Antibody mutations at the surface of a DUF768 protein

The target is a DUF768 domain-containing protein from an unclassified Hyphomicrobium.

Target sequence (residues cited without a prefix): MSTRTTKFLTDWLRWHVVGRVASAEDIPALAAKCLHDAWSEGISRYDLEGAVGSLEDCIREGLLQVKK

Starting antibody Fv (heavy chain H: and light chain L:, each numbered sequentially): VH: QVQLVQSGAEVKKPGSSVKVSCKASGGTFGIFVVGWVRQAPGQGLEWVGSVFPVLDITNYARKFQGRVTITADKSSNIAYMELTSLRFEDTAVYYCARGGVFIDDDTDDPVYGGMFVWGQGTTVTVSS VL: QSALTQPPSASGSPGQSVTISCTGTYNDIGAYDSVSWYQQHAGKVPKLMIFEVSKRPSGVPDRFSGSKSGNTASLTVSGLQAEDEADYYCSSYDKSLKTIVFGGGTKLTVL

The two are predicted to dock like this:
């Protein structure tokens, strides 16, 4: 995984996910926003998921709690 | 939602080693740091070291350098802390914890933040 | 000996405010906004109360607040309640050591 992709994803999660609670329904929307913001930085879905596997799972794990 | 489940209590003799496991249930490691913190009876929290699996970066507190190895198996979502040449003063509860990371723009170094999720702790007793 | 210096104890009456200090150096507190505060009740695992100096995780009451000035961070607990009686630890990422360091802890007593 490139340093550039790592910087983007750690920073994105820091601002949108860390320390927060979300519903399970919010996770696809967070992933879509992450992909949109990544695309604006020239980072593809392939780059992100090459780093962490599943972006939704990565977001889920970063949340303090996921409410059903 | 995410839980860190640690291996059971250990009783060890001086000079031996211990390997404590920490499994993340409900997901993968993601892009987070896994840290190890210990607490001797009646004492404060003490950092042991960490692994940042995404970049395969480890750092150890100076006190443990040369005696500790921290690893992560991304496929199983298990992190390990192995402490060798055990001494009586290594008797403590050992916690794994998972926290956020940000990258220093000037140095590209990961900077570790707060530990949001803690394992239940593993008691390691070193006695003869 | 801890890298970050905290008072060993603090106390206050219900409803009052208490501030716990955490003093270090440029490398551990001044360089980054990486100060965290943990609450630990007797026999329990630590709980993150404050991260990145002043941020609260969801579910932590807003009577817990954090700040820093220079190389000193502070945790303030306002509207003190009996349940706040616990040990409190600061931590921060040390730029030079490239590791987390902890304070020695402060036992907060609610009178």
């Amino acid at each position: 995984m490139s340093t550039r992709t790592t910087k983007f994803l750690t920073d994105w999660l820091r601002w949108h996910v860390v320390g927060r609670v979300a519903s399970a329904e919010d996770i696809p929307a967070l992933a879509a926003k992450c992909l949109h913001d990544a695309w604006s930085e020239g980072i593809s879905r392939y780059d992100l998921e090459g780093a962490v596997g599943s972006l939704e799972d990565c977001i889920r794990e970063g949340l303090l709690q996921v409410k059903k | 939602q995410v839980q860190l489940v640690q291996s059971g209590a250990e009783v060890k003799k001086p000079g031996s080693s211990v390997k404590v496991s920490c499994k993340a249930s409900g997901g993968t490691f993601g892009i987070f740091v896994v840290g190890w913190v210990r607490q001797a009876p009646g004492q404060g929290l003490e950092w042991v070291g960490s692994v940042f699996p995404v970049l395969d970066i480890t750092n150890y507190a100076r006190k443990f350098q040369g005696r500790v190895t921290i690893t992560a198996d991304k496929s199983s979502n298990i992190a390990y802390m192995e402490l060798t040449s055990l001494r009586f003063e290594d008797t403590a509860v050992y916690y794994c914890a998972r926290g956020g990371v940000f990258i220093d723009d000037d140095t590209d170094d990961p900077v570790y933040g707060g530990m949001f999720v803690w394992g239940q702790g593993t008691t390691v007793t070193v006695s003869s | 000996q801890s890298a970050l210096t905290q008072p060993p104890s603090a106390s206050g009456s219900p409803g009052q405010s208490v501030t716990i200090s955490c003093t270090g150096t440029y490398n551990d507190i001044g360089a980054y906004d990486s100060v965290s505060w943990y609450q630990q009740h007797a026999g329990k695992v630590p709980k993150l109360m404050i991260f990145e100096v002043s941020k609260r995780p969801s579910g932590v009451p807003d009577r817990f607040s954090g700040s820093k000035s220079g190389n000193t961070a502070s945790l303030t607990v306002s509207g003190l309640q009996a349940e706040d009686e616990a040990d409190y630890y600061c931590s921060s990422y040390d730029k030079s050591l490239k590791t987390i360091v902890f304070g020695g802890g402060t036992k907060l007593t609610v009178l």

All structures and binding outcomes described here come from computation rather than measurement.

1. In the starting design, the first reference, L:P57 of CDR-L2 only grazes G19 and L64. The predicted consequence of L:P57->H is that binding worsens. Histidine lies against both residues and hydrogen-bonds to the G19 backbone, but L:S58 loses a hydrogen bond to G19 and H:T28 loses one to E61. The new contact may cost more than it supplies.

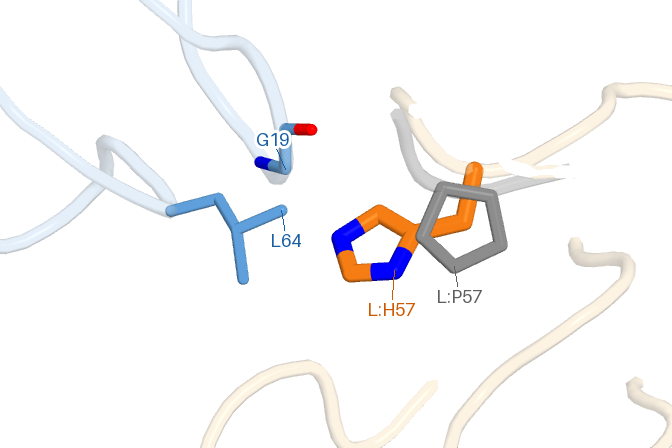
L:P57->H beside G19 and L64, with the old side chain gray, the new one orange and target residues blue. These views use one predicted model apiece and draw its polar contacts as dashes; a bond that most other predictions lack is treated as absent in the text.

2. L:E52->P replaces a CDR-L2 glutamate that rests against R14 in a salt bridge. This variant is expected to bind the target worse. Proline hardly reaches R14, and although L:F51 now meets the arginine, that probably cannot replace the charge pairing.

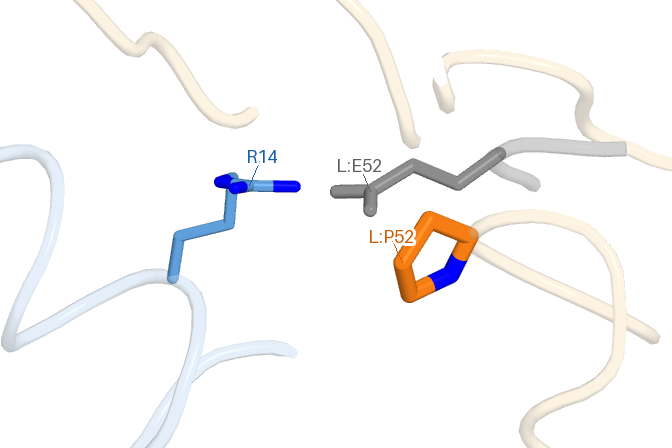
L:E52->P beside R14.

3. H:F102 of CDR-H3 lies against R14. For H:F102->P, the model expects binding to fall sharply. No reliable complex emerges. Proline removes the aromatic surface and restricts the backbone, and either effect could unsettle the loop.

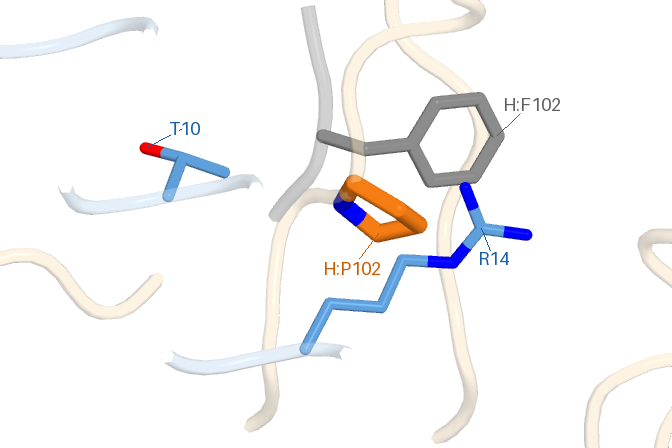
H:F102->P with T10 and R14.

4. H:I57->T alters a CDR-H2 residue with no lasting target contact, and H:I103->W a CDR-H3 residue that leans on K7. Under this pair, predicted affinity moves downward. Threonine stays clear of the target, while tryptophan covers T6 and K7 and hydrogen-bonds to T10. These contacts do not explain the decline, and neither mutation can be singled out.

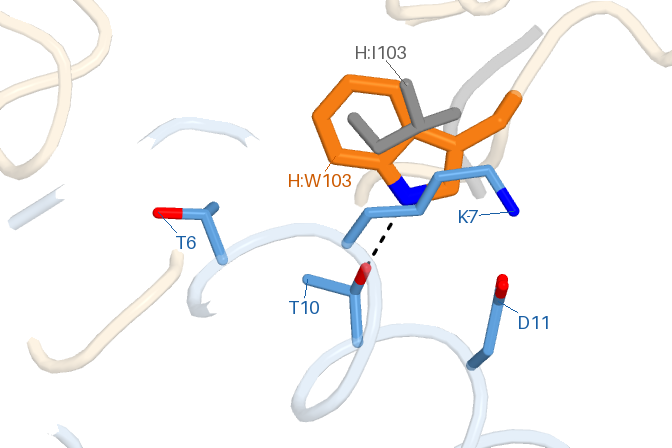
H:I103->W with T6, K7, T10 and D11.

5. H:F102->E replaces the ring on R14, and L:S58->F a CDR-L2 serine that touches V21 and hydrogen-bonds to G19. The computed binding verdict is neutral, so the reference stands. Glutamate forms a salt bridge with R14, while phenylalanine keeps the V21 contact and the bond between backbones at G19. Elsewhere, H:R98 loses its salt bridge to E61. Charge pairing may substitute for aromatic packing, though the mutations could also offset each other.

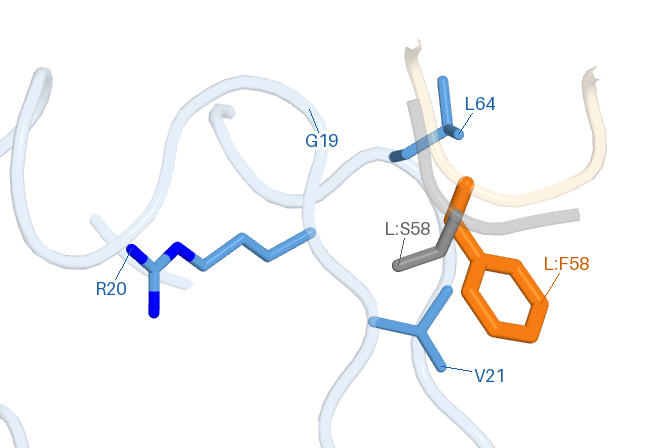
L:S58->F with G19, R20, V21 and L64.

6. H:R98->N and H:V101->L both fall in CDR-H3. The arginine holds E61 through packing, a salt bridge and a hydrogen bond to its backbone, while the valine just brushes T10. The predicted consequence is that binding worsens greatly. The model finds no dependable placement. Asparagine, short and neutral, probably cannot hold E61 as arginine does, but the leucine may contribute.

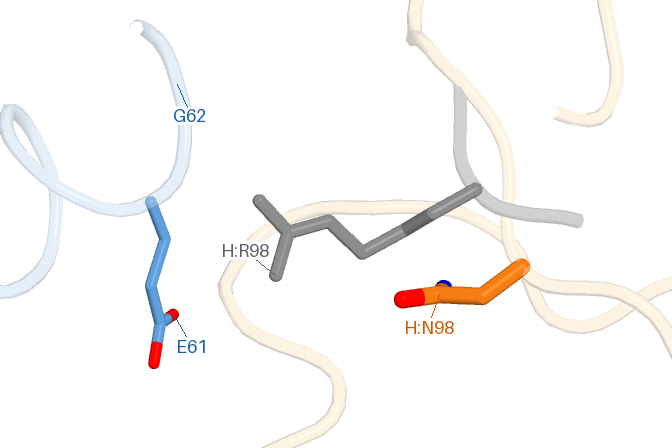
H:R98->N beside E61 and G62.

7. H:I103->F changes the residue on K7, and H:F116->E the CDR-H3 ring that covers V18, G19 and L64. This variant is expected to bind far worse. Its bound arrangement is uncertain. A charge against a nonpolar patch is a plausible cause, since glutamate would shed water without gaining a partner, but its effect is not isolated.

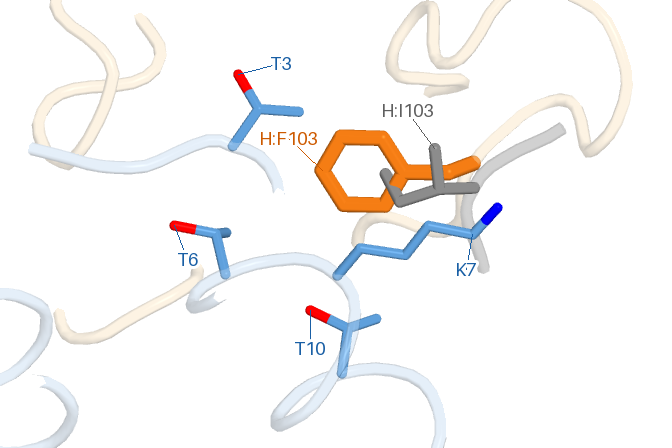
H:I103->F with T3, T6, K7 and T10.

8. L:K98 of CDR-L3 makes no persistent contact with the target. For L:K98->D, the model expects binding to fall steeply. No convincing complex forms, and direct contacts do not account for the effect of this charge reversal.

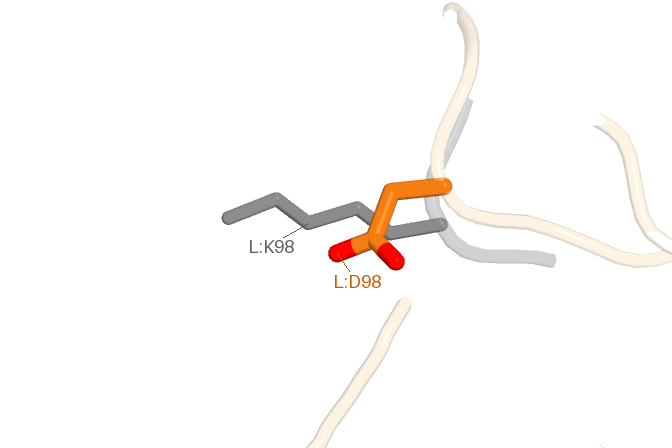
L:K98->D, with no target residue near enough to be drawn.

9. H:F29 of CDR-H1 only skims E61. Under H:F29->V, predicted affinity moves far downward. The antibody's placement becomes unreliable. A phenylalanine here commonly points inward and supports its loop, so the smaller valine may leave the neighboring contact residues poorly positioned.

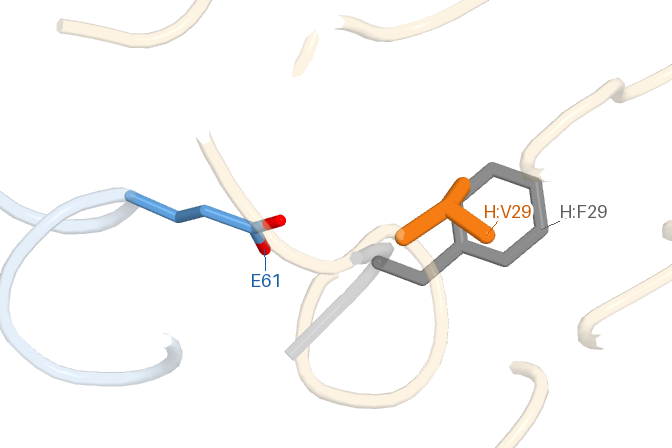
H:F29->V near E61, with the variant laid onto the reference's pose.

10. H:T28->P replaces a CDR-H1 threonine whose backbone and side chain hydrogen-bond to E61, and H:I103->Q replaces the isoleucine on K7. The computed binding verdict is unfavorable. The complex is too uncertain for new contacts to be read. Proline lacks both the hydroxyl and the backbone NH, and glutamine offers less nonpolar surface, so either could be responsible.

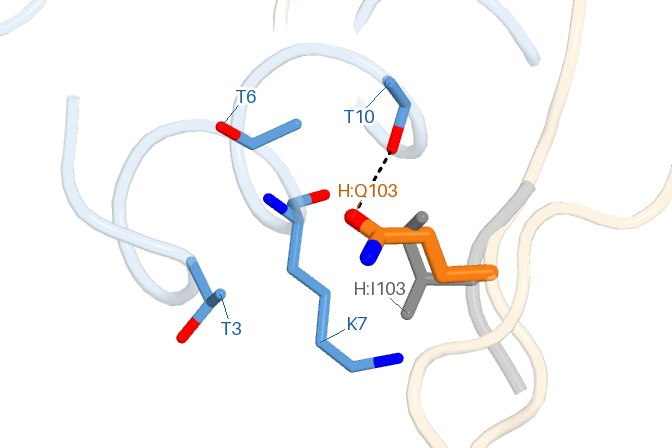
H:I103->Q with T3, T6, K7 and T10.

11. H:G100 of CDR-H3 has no stable contact with the target. The predicted consequence of H:G100->Y is that binding improves, and this variant becomes the reference. Tyrosine settles against R14 and V18, apparently filling unused space with a ring suited to both the flat face of arginine and the nonpolar valine. The gain comes although H:R98 loses its salt bridge to E61.

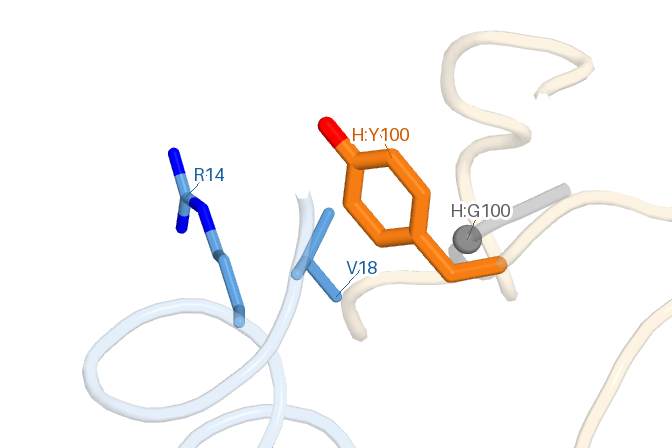
H:G100->Y beside R14 and V18.

12. H:L55->I reshapes a CDR-H2 side chain that rests on T6. This variant is expected to bind much worse than the new reference. Isoleucine keeps no regular target contact, and H:V101 loses its packing on T10, although H:F32 gains L13. Branching closer to the backbone seems to spoil the fit along this helix.

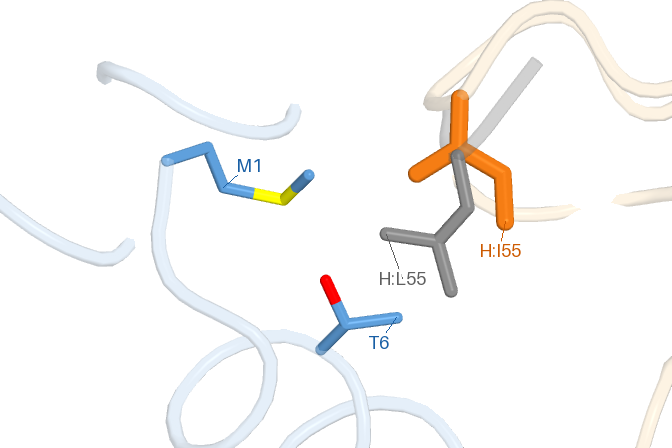
H:L55->I with M1 and T6.

13. H:V101->L lengthens a side chain that sits against T10 in the current reference, and L:P57->A trims one that lightly touches G19 and L64. For this pair, the model expects binding to fall. Leucine only grazes T10, and alanine retains just a faint contact with G19. A poorer fit at T10 or a looser CDR-L2 could explain the loss.

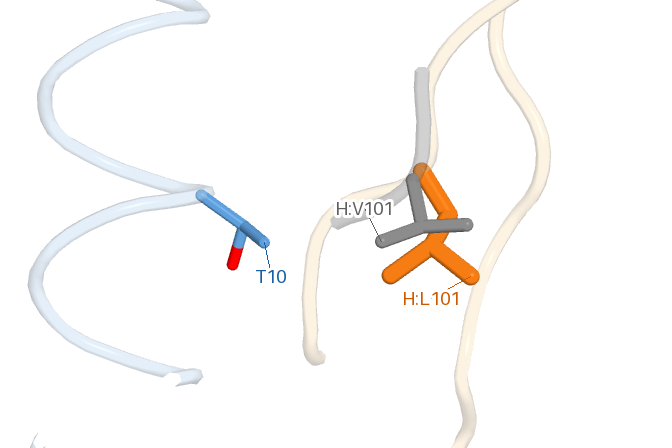
H:V101->L beside T10.

14. H:G27->T alters a CDR-H1 glycine in marginal contact with E61, and H:I103->W again replaces the isoleucine on K7. Under these mutations, predicted affinity moves strongly upward, and both enter the reference. Threonine hydrogen-bonds to D57, while tryptophan spreads over T6, K7 and T10 and hydrogen-bonds to T10. H:T28 trades its bonds to E61 for one to the V52 backbone, and H:D105 loses a salt bridge with K7. Because the same tryptophan accompanies a decline in variant 4, any benefit from it may depend on its companions, including H:Y100.

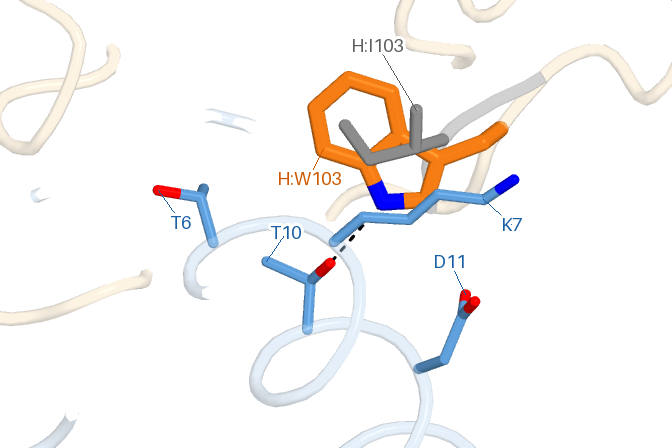
H:I103->W with T6, K7, T10 and D11.

15. H:G30->R changes a CDR-H1 glycine that scarcely meets E61, and H:F52->V a CDR-H2 ring that brushes T6 and T10. The computed binding verdict is favorable, and both mutations are kept. Arginine lies along C58 and hydrogen-bonds to the backbone of the target's V52, while the backbones of H:R30 and H:I31 bond to E61. H:V52 has no lasting contact, and the bonds from H:T27 to D57 and from H:T28 to V52 disappear. A better seated CDR-H1 is a likely reason, though removing the ring may also help.

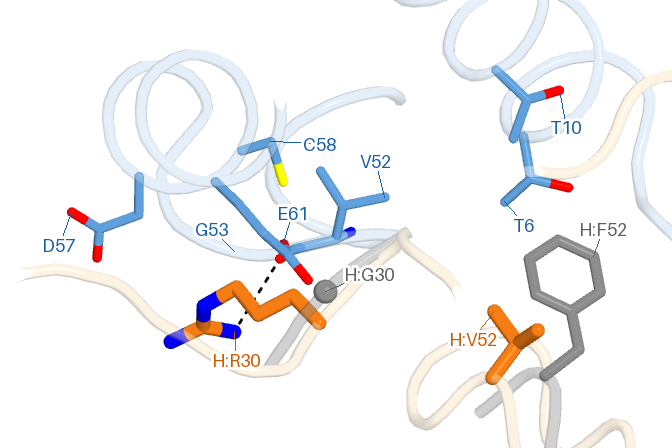
H:G30->R and H:F52->V with target residues including T6, T10, V52, C58 and E61.

Variant 15 is the best design overall and is predicted to bind far better than the start, with a confidently modelled interface. It carries H:G27->T, H:G30->R, H:F52->V, H:G100->Y and H:I103->W.

Final sequence: VH: QVQLVQSGAEVKKPGSSVKVSCKASGTTFRIFVVGWVRQAPGQGLEWVGSVVPVLDITNYARKFQGRVTITADKSSNIAYMELTSLRFEDTAVYYCARGYVFWDDDTDDPVYGGMFVWGQGTTVTVSS VL: QSALTQPPSASGSPGQSVTISCTGTYNDIGAYDSVSWYQQHAGKVPKLMIFEVSKRPSGVPDRFSGSKSGNTASLTVSGLQAEDEADYYCSSYDKSLKTIVFGGGTKLTVL

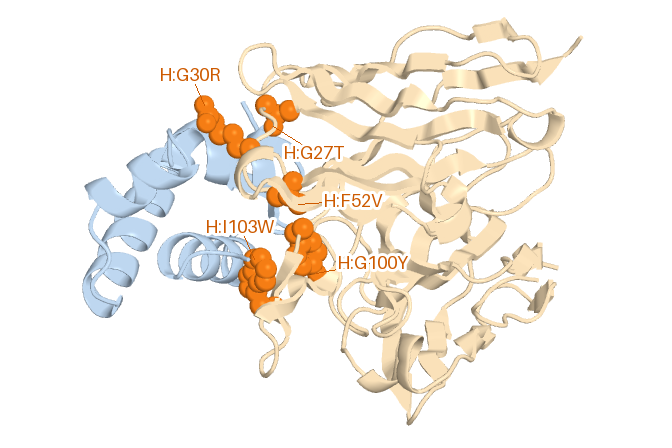
The whole final complex, with the target pale blue, the binder pale orange and side chains that differ from the start as orange spheres.

The predictions favor a binder that covers this target's nonpolar surfaces with aromatic rings and places polar partners around them. Near R14 and V18, that means H:Y100, the only mutation to improve predicted binding alone, together with H:F102, H:F116, L:F51 and the acidic L:E52. L:S58 adds hydrogen bonds to G19. The helix bearing T6, K7 and T10 suits leucine at H:55, an acid at H:108 and, in the final context, tryptophan at H:103. Around E61, the favored arrangement combines backbone hydrogen bonds from H:R30, H:I31 and H:F32 with the long side chain of H:R98, whose salt bridge appears dispensable.

The predictions disfavor proline at L:52 or H:102, isoleucine at H:55, valine at H:29 and aspartate at L:98, even though the last two positions have little or no target contact. On the weaker evidence of paired mutations, they also argue against shortening H:R98 or putting a charge at H:116.